The target is a HEPN domain-containing protein from Cyanophyceae.

Target sequence: MKPKSQKLIAKAQESYQAAQVLNEQGFYDFAASRAYYGMFYIAEAFLWEQDLTFSSHGAVIAAFGRDIAKKWIVPLEFHRFLINAQNKRATADYSVDDDLKITDVEVEILLDHCQQFISFATENL

Starting antibody Fv, numbered sequentially along each chain: VH: QVQLVQSGAEVKKPGSSVKVSCKASGGTSKSYSASWVRQAPGQGLEYLGEVAALFGKTNYNKKFKGRVTITADKSTSTAYMELSSLRSEDTAVYYCARTEPSKGPGEEGKQYWGQGTMVTVSS VL: DVVMTQSPLSLPVTLGQPASISCRSSQSLEDFDGNSDLNWFQQRPGQSPRRLIYKASTRDSGVPDRFSGSGSGTDFTLKISRVEAEDVGVYYCMQDLGAPATFGQGTKLEIK

Predicted complex (target, then binder):
């Protein structure tokens, strides 16, 4: 595992812990954002192992799907998890519709997915 | 320029195993995916499986029920496909293909093909 | 497994005329990004396969612009705008969304 990948995993762990605290205190929009970034840093860690970096979130997520998930390096559903997490973060940041507010149930799902990303990276990088 | 060279033709008896090699030359990345595809005489293409060389992660066509093993040796830039418990219906040309990681958003990496290896299974 | 069905299986064409090959999948090939994981390959007589098109419509490097792909979901088409003698061979569609990757039966293109 390359040094930068180790740092990205550590950053993902911090982001996951921050998401847990925010969830416990009822800040579901912020918790969703931190859970997303936890998964995002893991995606970057896998890409960096292949000497790949990208300047936008969309490019990282697309490359994670193309070069990592579709190559069976991680479970294919991790690509879906990352896309869903980005969509939930976007809704949390911009929507004023009460019907679209991030719920505690949705945050729990995001936290579970983030934990799976971190655990997989720790065991396989 | 990447060139893929496969090992030579083989004649095998039923029940034995064959291991076909696929060596890349010319400025290769360790981050490639190696795929194996076969073609029985006069027939179409059939996927066997692939390996992500850097990570050692494999995916196999379950039609072969564990008879296929695909590996990559990063130090020699060589991928291998081993097919065990050979049957006459395994007589085919076996192709390797290599796909590199993309370098840009929205693009897939370059793909290279070996020349094929004829494997004949007969009594 | 995802079943890929091509038509026609034999395609005699006059030089300089267009050719069209259809491919249908047993399930949607749309990935999580909204792209279709459908590829087209050419195999000239006695040669290895060569990828022509990926993501349904994107030409691979070095592929002439007379080749074009279209379609989404379960229905896809490869078109050759003006068939040349070097285009003789067998054309395969292939999906790589579902495991395992699967090929169509192939379409043999011949010059009349």
């Amino acid at each position: 595992m390359k040094p930068k990948s180790q740092k990205l995993i550590a950053k993902a762990q911090e982001s996951y812990q921050a998401a847990q605290v925010l969830n416990e205190q009822g800040f579901y929009d912020f918790a969703a954002s931190r859970a997303y970034y936890g998964m995002f840093y893991i995606a970057e860690a896998f890409l960096w192992e292949q000497d790949l970096t990208f300047s936008s979130h969309g490019a990282v997520i697309a490359a994670f799907g193309r070069d990592i998930a579709k190559k069976w390096i991680v479970p294919l559903e991790f690509h879906r998890f990352l896309i869903n997490a980005q969509n939930k973060r976007a809704t949390a940041d911009y929507s004023v519709d009460d019907d679209l507010k991030i719920t505690d149930v949705e945050v729990e799902i995001l936290l579970d997915h983030c934990q799976q990303f971190i655990s997989f990276a720790t065991e396989n990088l | 320029q990447v060139q893929l060279v496969q090992s030579g033709a083989e004649v095998k008896k039923p029940g034995s195993s064959v291991k076909v090699s696929c060596k890349a030359s010319g400025g290769t990345s360790k981050s490639y995916s190696a795929s194996w595809v076969r073609q029985a005489p006069g027939q179409g293409l059939e996927y066997l499986g692939e390996v992500a060389a850097l990570f050692g992660k494999t995916n196999y066509n379950k039609k072969f029920k564990g008879r296929v093993t695909i590996t990559a040796d990063k130090s020699t830039s060589t991928a291998y496909m081993e097919l065990s418990s050979l049957r006459s219906e395994d007589t085919a040309v076996y192709y390797c293909a290599r796909t590199e990681p993309s370098k840009g958003p929205g693009e897939e990496g370059k793909q290279y093909w070996g020349q094929g290896t004829m494997v004949t299974v007969s009594s | 497994d995802v079943v890929m069905t091509q038509s026609p299986l034999s395609l005699p064409v006059t030089l300089g005329q267009p050719a069209s090959i259809s491919c249908r999948s047993s399930q949607s090939l749309e990935d999580f990004d909204g792209n279709s994981d459908l590829n087209w390959f050419q195999q000239r007589p006695g040669q290895s396969p060569r990828r022509l098109i990926y993501k349904a419509s994107t030409r691979d490097s070095g592929v002439p612009d007379r080749f074009s792909g279209s379609g989404s979901g379960t229905d896809f088409t490869l078109k050759i705008s003006r068939v040349e003698a070097e285009d003789v061979g067998v054309y395969y569609c292939m999906q790589d969304l579902g495991a395992p990757a699967t090929f169509g039966q192939g379409t043999k293109l011949e010059i009349k």

Every structure and outcome here is a computed prediction, and none is a measurement.

Round 1. If heavy-chain L54V and light-chain G98H are made together, binding to the target is predicted to be better. In CDR-H2, L54 only grazes target E49 and Q50, whereas the shorter, branched valine packs against both. Position 98 in CDR-L3 has no steady contact as glycine or histidine.

Elsewhere, heavy-chain F55 reaches target I68, heavy-chain G104 gains a backbone hydrogen bond to target R66, and heavy-chain S102 now bonds to that arginine through its backbone. Target W72 loses a hydrogen bond from heavy-chain E50 and packing from heavy-chain K57. Valine seems the likelier contributor, but neither mutation is tested alone. Both enter the incumbent, the best design so far.

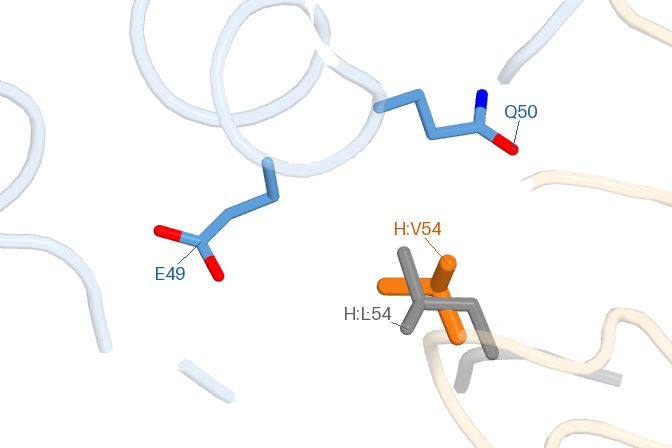
Heavy-chain L54V beside target E49 and Q50, with the old side chain gray, the new one orange and the target's residues blue. In every panel, a dashed line is a polar contact in that particular model; some don't hold up in repeat predictions, and the text doesn't count them.

Round 2. Light-chain D33Y appears highly detrimental to predicted binding. The CDR-L1 aspartate lies at the edge of contact with target A62, H79 and I83. Tyrosine packs against H79 and I83 and hydrogen-bonds to H79, which looks like a local gain. However, light-chain D31 loses its packing and salt bridge with target K70, and heavy-chain G104 loses its bond to target R66. New salt bridges to K70 from heavy-chain E108 and light-chain D96 evidently do not compensate. The large ring may fit only by displacing its neighbours. The incumbent stays.

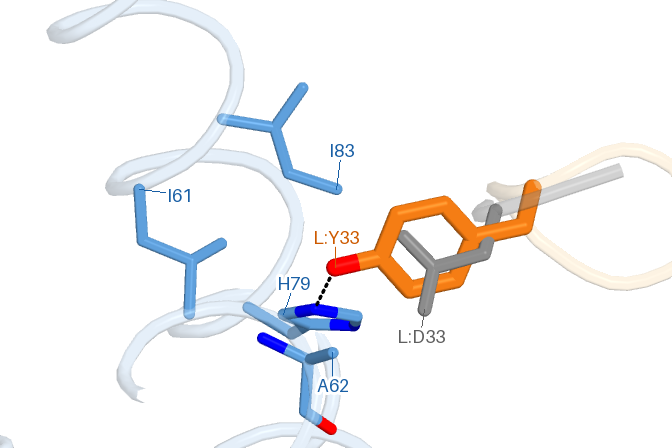
Light-chain D33Y with target I61, A62, H79 and I83.

Round 3. The predicted binding verdict on light-chain F32R is that it is much worsened. In CDR-L1, F32 lies against target L76, H79 and R80. The arginine variant cannot be placed reliably on the target, so there are no new contacts to read. Plausibly, it suffers from losing a flat hydrophobic surface while bringing a positive charge near target R80. Phenylalanine is retained.

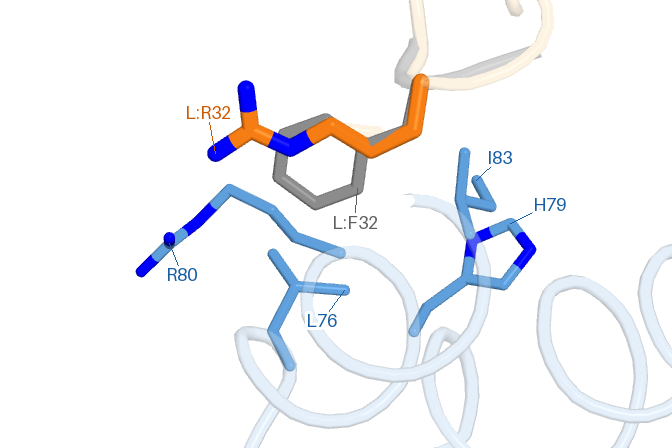
Light-chain F32R with target L76, H79, R80 and I83.

Round 4. Heavy-chain F55M/S102K/G104Q with light-chain D33G is annotated, by prediction, as probably a far worse binder. In the incumbent, heavy-chain F55 nestles among target F46, E49, Q50, I68, I73 and L125. Heavy-chain S102 and G104 make backbone bonds to target R66, and light-chain D33 makes only marginal contact. The variant has no dependable modelled complex. Methionine may fill the largely hydrophobic pocket less well, and lysine may be repelled by R66, but the causes cannot be separated. None of these mutations is kept.

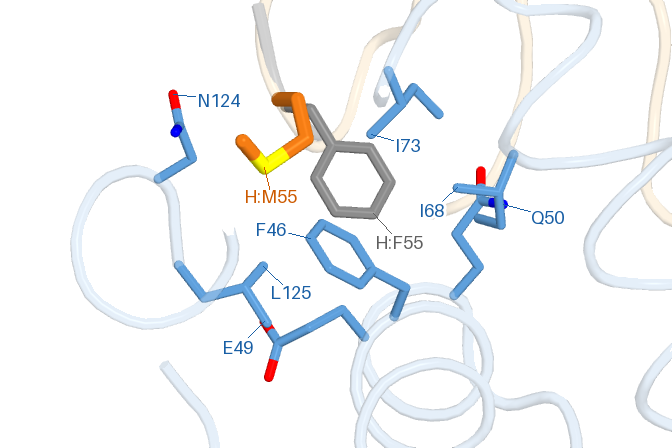
Heavy-chain F55M, overlaid on the earlier design's pose, among target F46, E49, Q50, I68, I73 and L125.

Round 5. Relative to the incumbent, heavy-chain G106Y strengthens the predicted association with the target. This CDR-H3 glycine merely brushes target R66. Tyrosine packs against target A62, a helix residue small enough to leave room for a ring, and neighbouring heavy-chain P105 gains contact with target F54. Because the mutation comes alone, it earns the credit, probably for covering surface that glycine leaves bare. G106Y is carried forward.

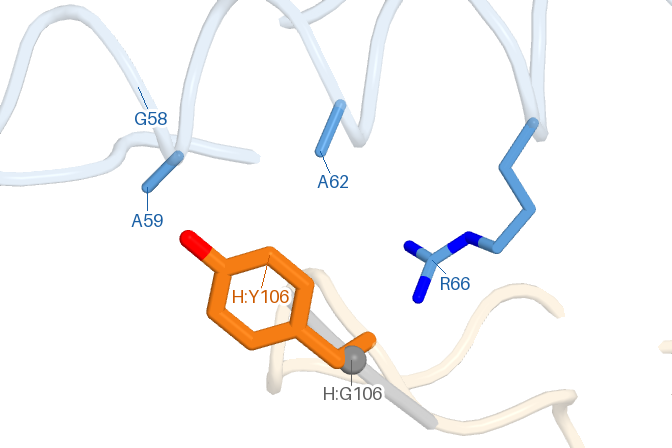
Heavy-chain G106Y with target G58, A59, A62 and R66.

Round 6. If heavy-chain E107L/E108D is made, binding is expected to be far poorer. In CDR-H3, E107 makes a backbone hydrogen bond to target R66, while leucine loses it and only skims R66 and D67. Position 108 hardly reaches R66 with either acid, and heavy-chain V54 loses contact with target Q50. A side chain can influence a backbone bond by changing how its loop sits, and removing a negative charge near arginine may add to the cost. The pair is discarded.

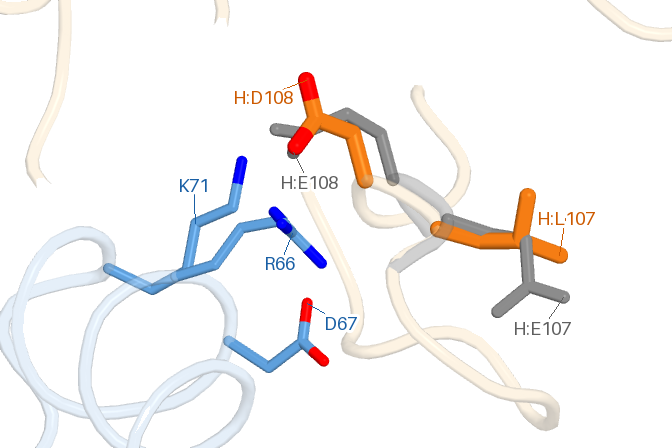
Heavy-chain E107L/E108D with target R66, D67 and K71, the old binder overlaid on the new pose.

Round 7. Light-chain D33T appears inconsequential for predicted binding. Like aspartate, threonine makes only glancing contact with target H79 and I83, although light-chain F32 picks up packing against target E77. The negative charge at position 33 therefore seems dispensable, and another small polar residue offers little. The incumbent keeps D33.

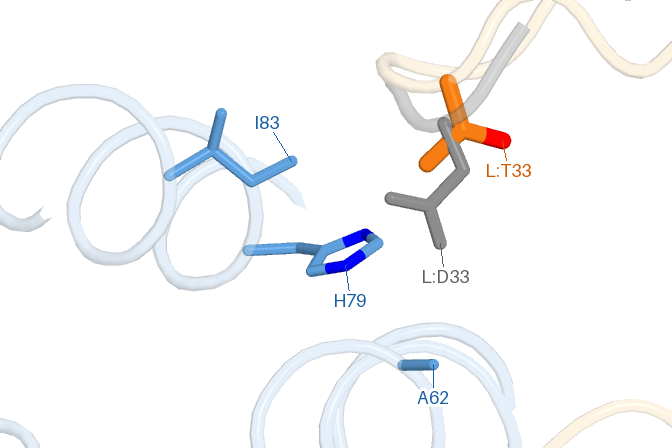
Light-chain D33T with target A62, H79 and I83.

Round 8. For light-chain A99R, the verdict is that predicted binding holds steady. Alanine in CDR-L3 rests against target W72, and so does arginine. Meanwhile, heavy-chain E50 loses its packing with W72, and heavy-chain A52 its packing with target I73. The site apparently accommodates a long, charged side chain without rewarding it. Alanine stays.

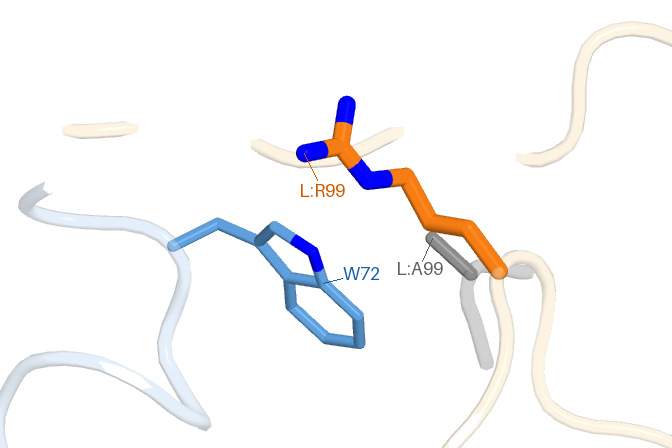
Light-chain A99R beside target W72.

Round 9. Heavy-chain P101N/S102W/P105M with light-chain F32V is marked in the predictions as probably a much worse binder. In CDR-H3, N101 trades proline's contact with target L52 for a hydrogen bond to target Q50 and packing against D67, while heavy-chain K103 takes over at L52. W102 and M105 preserve their backbone bonds to target R66, but position 105 no longer covers target F54 and A59. Light-chain V32 keeps target H79 and R80 and exchanges L76 for I83.

Heavy-chain Y106 also loses target A62, and heavy-chain E107 its bond to R66. Removing the prolines may loosen the loop, though the lost light-chain ring could matter as much. The incumbent is unchanged.

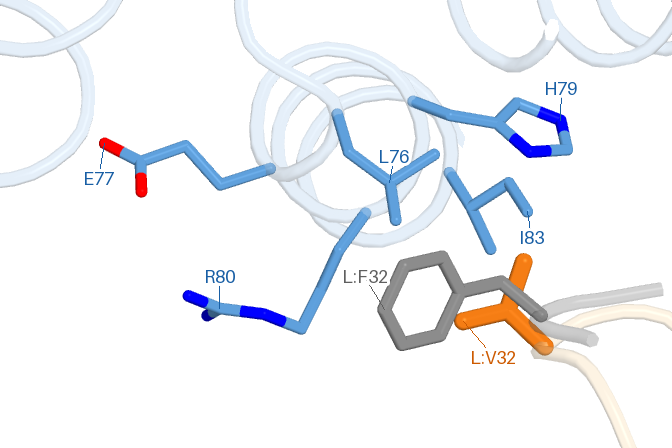
Light-chain F32V with target L76, E77, H79, R80 and I83.

Round 10. Relative to the incumbent, heavy-chain Y106N with light-chain H98Y weakens the modelled association. Asparagine gives up the packing against target A62 and scarcely reaches R66. Also lost are the heavy-chain contacts of P105 with target F54, S102 with target R66 and V54 with target Q50. Light-chain position 98 moves from a faint contact with target W72 to packing against L76, which does not make up the difference. The result agrees with round 5 on the value of the ring at 106, without isolating it. Neither mutation is kept.

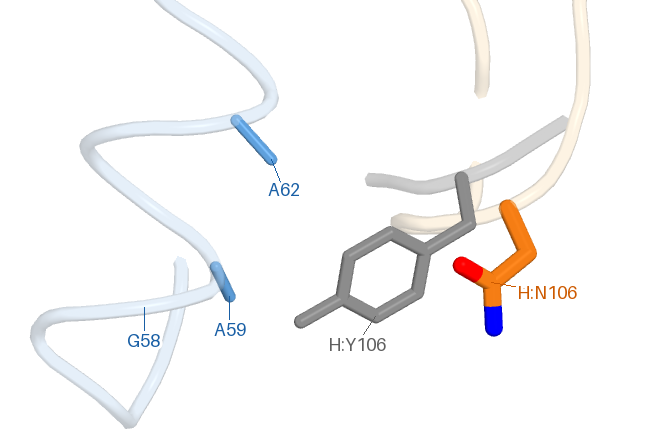
Heavy-chain Y106N with target G58, A59 and A62.

Round 11. If light-chain D33E/A99F is made, predicted binding is comparable. Glutamate reaches further than aspartate, packing against target A62 and H79 and hydrogen-bonding to H79. Phenylalanine contacts target W72, as alanine does. On the heavy chain, P101 gains contact with target Q50, but S31 loses its hydrogen bond to that residue's backbone, V54 loses its packing there, and N59 parts from target W72. Gains and losses may simply cancel, and the incumbent stands.

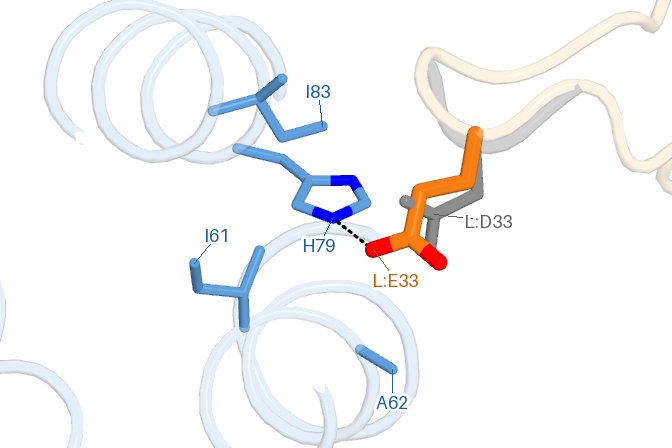
Light-chain D33E with target I61, A62, H79 and I83.

Round 12. Heavy-chain F55R/S102R/E107D with light-chain D31R appears severely detrimental to computed binding. No trustworthy placement emerges, so only the old contacts can guide us. Heavy-chain F55 occupies the hydrophobic pocket, heavy-chain S102 and E107 bond to target R66, and light-chain D31 forms a salt bridge with target K70. In that arrangement, the arginines would put charge in the pocket and beside basic target residues. Any of these could be costly, and the whole set is dropped.

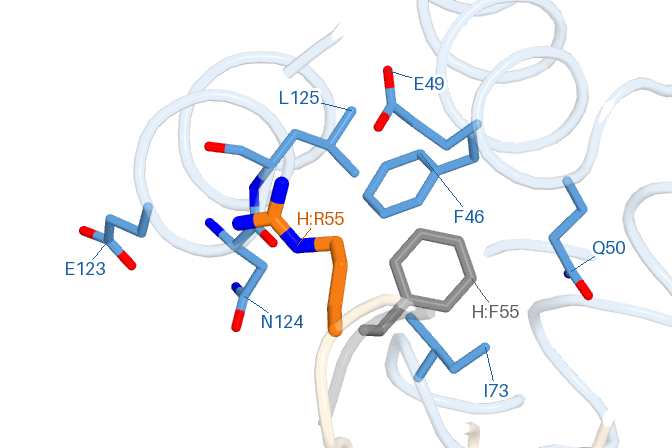
Heavy-chain F55R, overlaid on the earlier design's pose, among target F46, E49, Q50, I73 and L125.

Round 13. For heavy-chain G104D/E108D with light-chain D33L/L97I, the verdict is improved predicted binding. Light-chain L33 packs against target A62, H79 and I83, which aspartate only approaches, and light-chain I97 adds target K70 to leucine's contact with L76. Heavy-chain D104 keeps the backbone bond to target R66, D108 remains peripheral to it, and heavy-chain P105 gains target A63.

Leucine plausibly suits the fairly nonpolar patch, and an extra acid may complement R66, but no single mutation can claim the gain. Since E108D is tolerated here, E107L becomes the likelier cause of the loss in round 6. All four mutations join the incumbent.

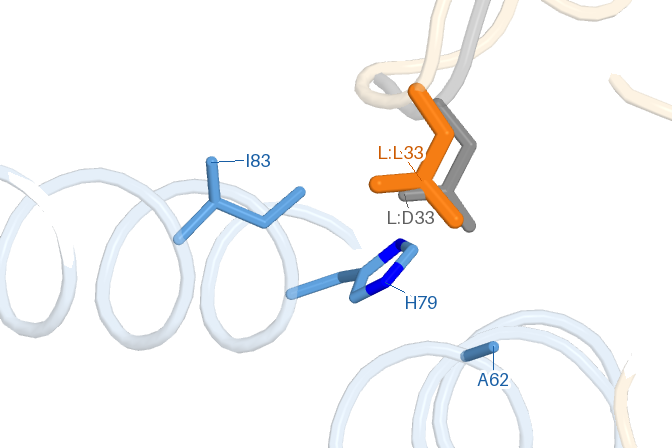
Light-chain D33L with target A62, H79 and I83.

Round 14. Heavy-chain S33F is annotated as probably neutral for predicted binding. The CDR-H1 serine is just within reach of target K71, whereas phenylalanine packs against both D67 and K71. Heavy-chain V54 loses target Q50. That loss may offset the gain, or a ring may earn little against charged surface residues. Serine is retained.

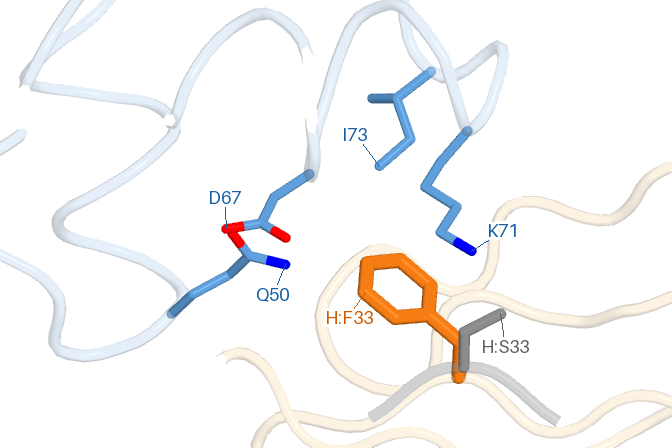
Heavy-chain S33F with target Q50, D67, K71 and I73.

Round 15. Relative to the incumbent, heavy-chain S31D/D108S with light-chain F32W/I97M weakens the predicted association. Heavy-chain D31 still packs against target Q50, but loses serine's hydrogen bond to its backbone and sits near the like charge of target D51. Heavy-chain S108 loses even the faint contact with target R66. Light-chain W32 meets the same target residues as phenylalanine, while M97 largely withdraws from target K70 and L76. Repulsion and looser packing are both reasonable explanations. The set is not adopted.

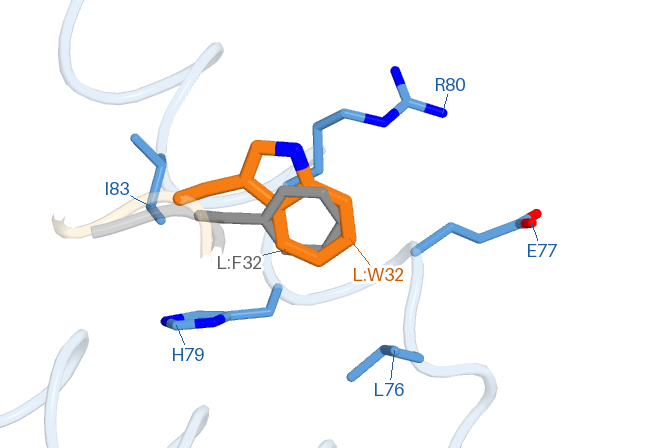
Light-chain F32W with target L76, E77, H79, R80 and I83.

Round 16. If light-chain L33E/D37Y is made, binding is expected to be poorer. Glutamate keeps target H79 and I83 and adds a hydrogen bond to H79, but loses A62. Tyrosine replaces the salt bridge from D37 to target K70 with packing, and light-chain D31 loses its hold on K70 too. Light-chain D96 forms a substitute bridge, and light-chain I97 gains a backbone bond to target W72. As in round 2, disturbing the CDR-L1 acids around K70 accompanies a worse prediction. The incumbent stays.

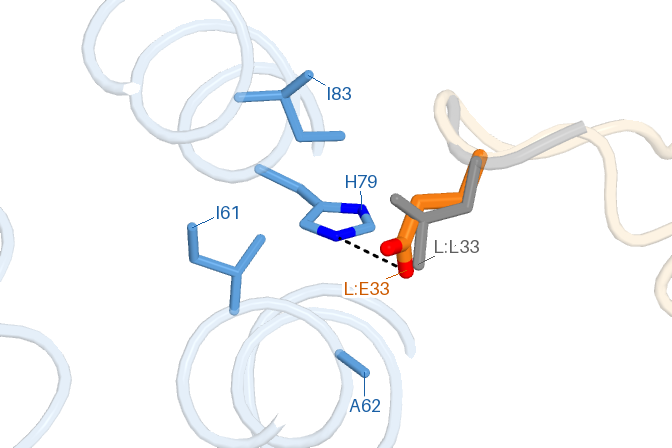
Light-chain L33E with target I61, A62, H79 and I83.

The best design overall is that of round 13, carrying heavy-chain L54V/G104D/G106Y/E108D and light-chain D33L/L97I/G98H. It is predicted to bind far better than the start, and its interface is modelled with confidence.

Final sequence: VH: QVQLVQSGAEVKKPGSSVKVSCKASGGTSKSYSASWVRQAPGQGLEYLGEVAAVFGKTNYNKKFKGRVTITADKSTSTAYMELSSLRSEDTAVYYCARTEPSKDPYEDGKQYWGQGTMVTVSS VL: DVVMTQSPLSLPVTLGQPASISCRSSQSLEDFLGNSDLNWFQQRPGQSPRRLIYKASTRDSGVPDRFSGSGSGTDFTLKISRVEAEDVGVYYCMQDIHAPATFGQGTKLEIK

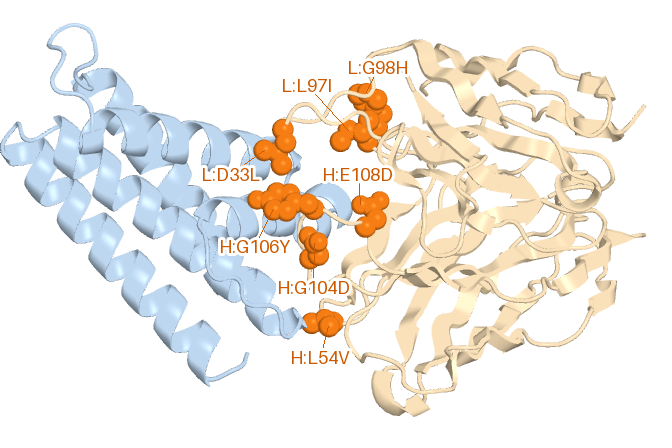
The whole final complex, with the target pale blue, the binder pale orange and the side chains that differ from the start as orange spheres.

On the heavy chain, the predictions favor F55 in the pocket formed by target F46, I68, I73 and L125, with compact V54 alongside and uncharged S31 bonding to the backbone of target Q50. They favor a CDR-H3 that keeps its prolines, presents the backbone of positions 102, 104 and 107 to target R66, and lays an aromatic ring from position 106 against target A62. That ring is the only gain shown by a lone mutation, and the other heavy-chain preferences are inferred from combinations.

On the light chain, they favor aromatic F32 against target L76, H79 and R80, acids at 31 and 37 around target K70, and branched aliphatic residues at 33 and 97. Extra bulk at light-chain 99 or heavy-chain 33 brings no predicted benefit. The changes to avoid, on these predictions, are charge in place of the interface phenylalanines, positive residues near target R66 or K70, an acid beside target D51, and tyrosine at light-chain 33, where new local contacts come with the loss of established ones.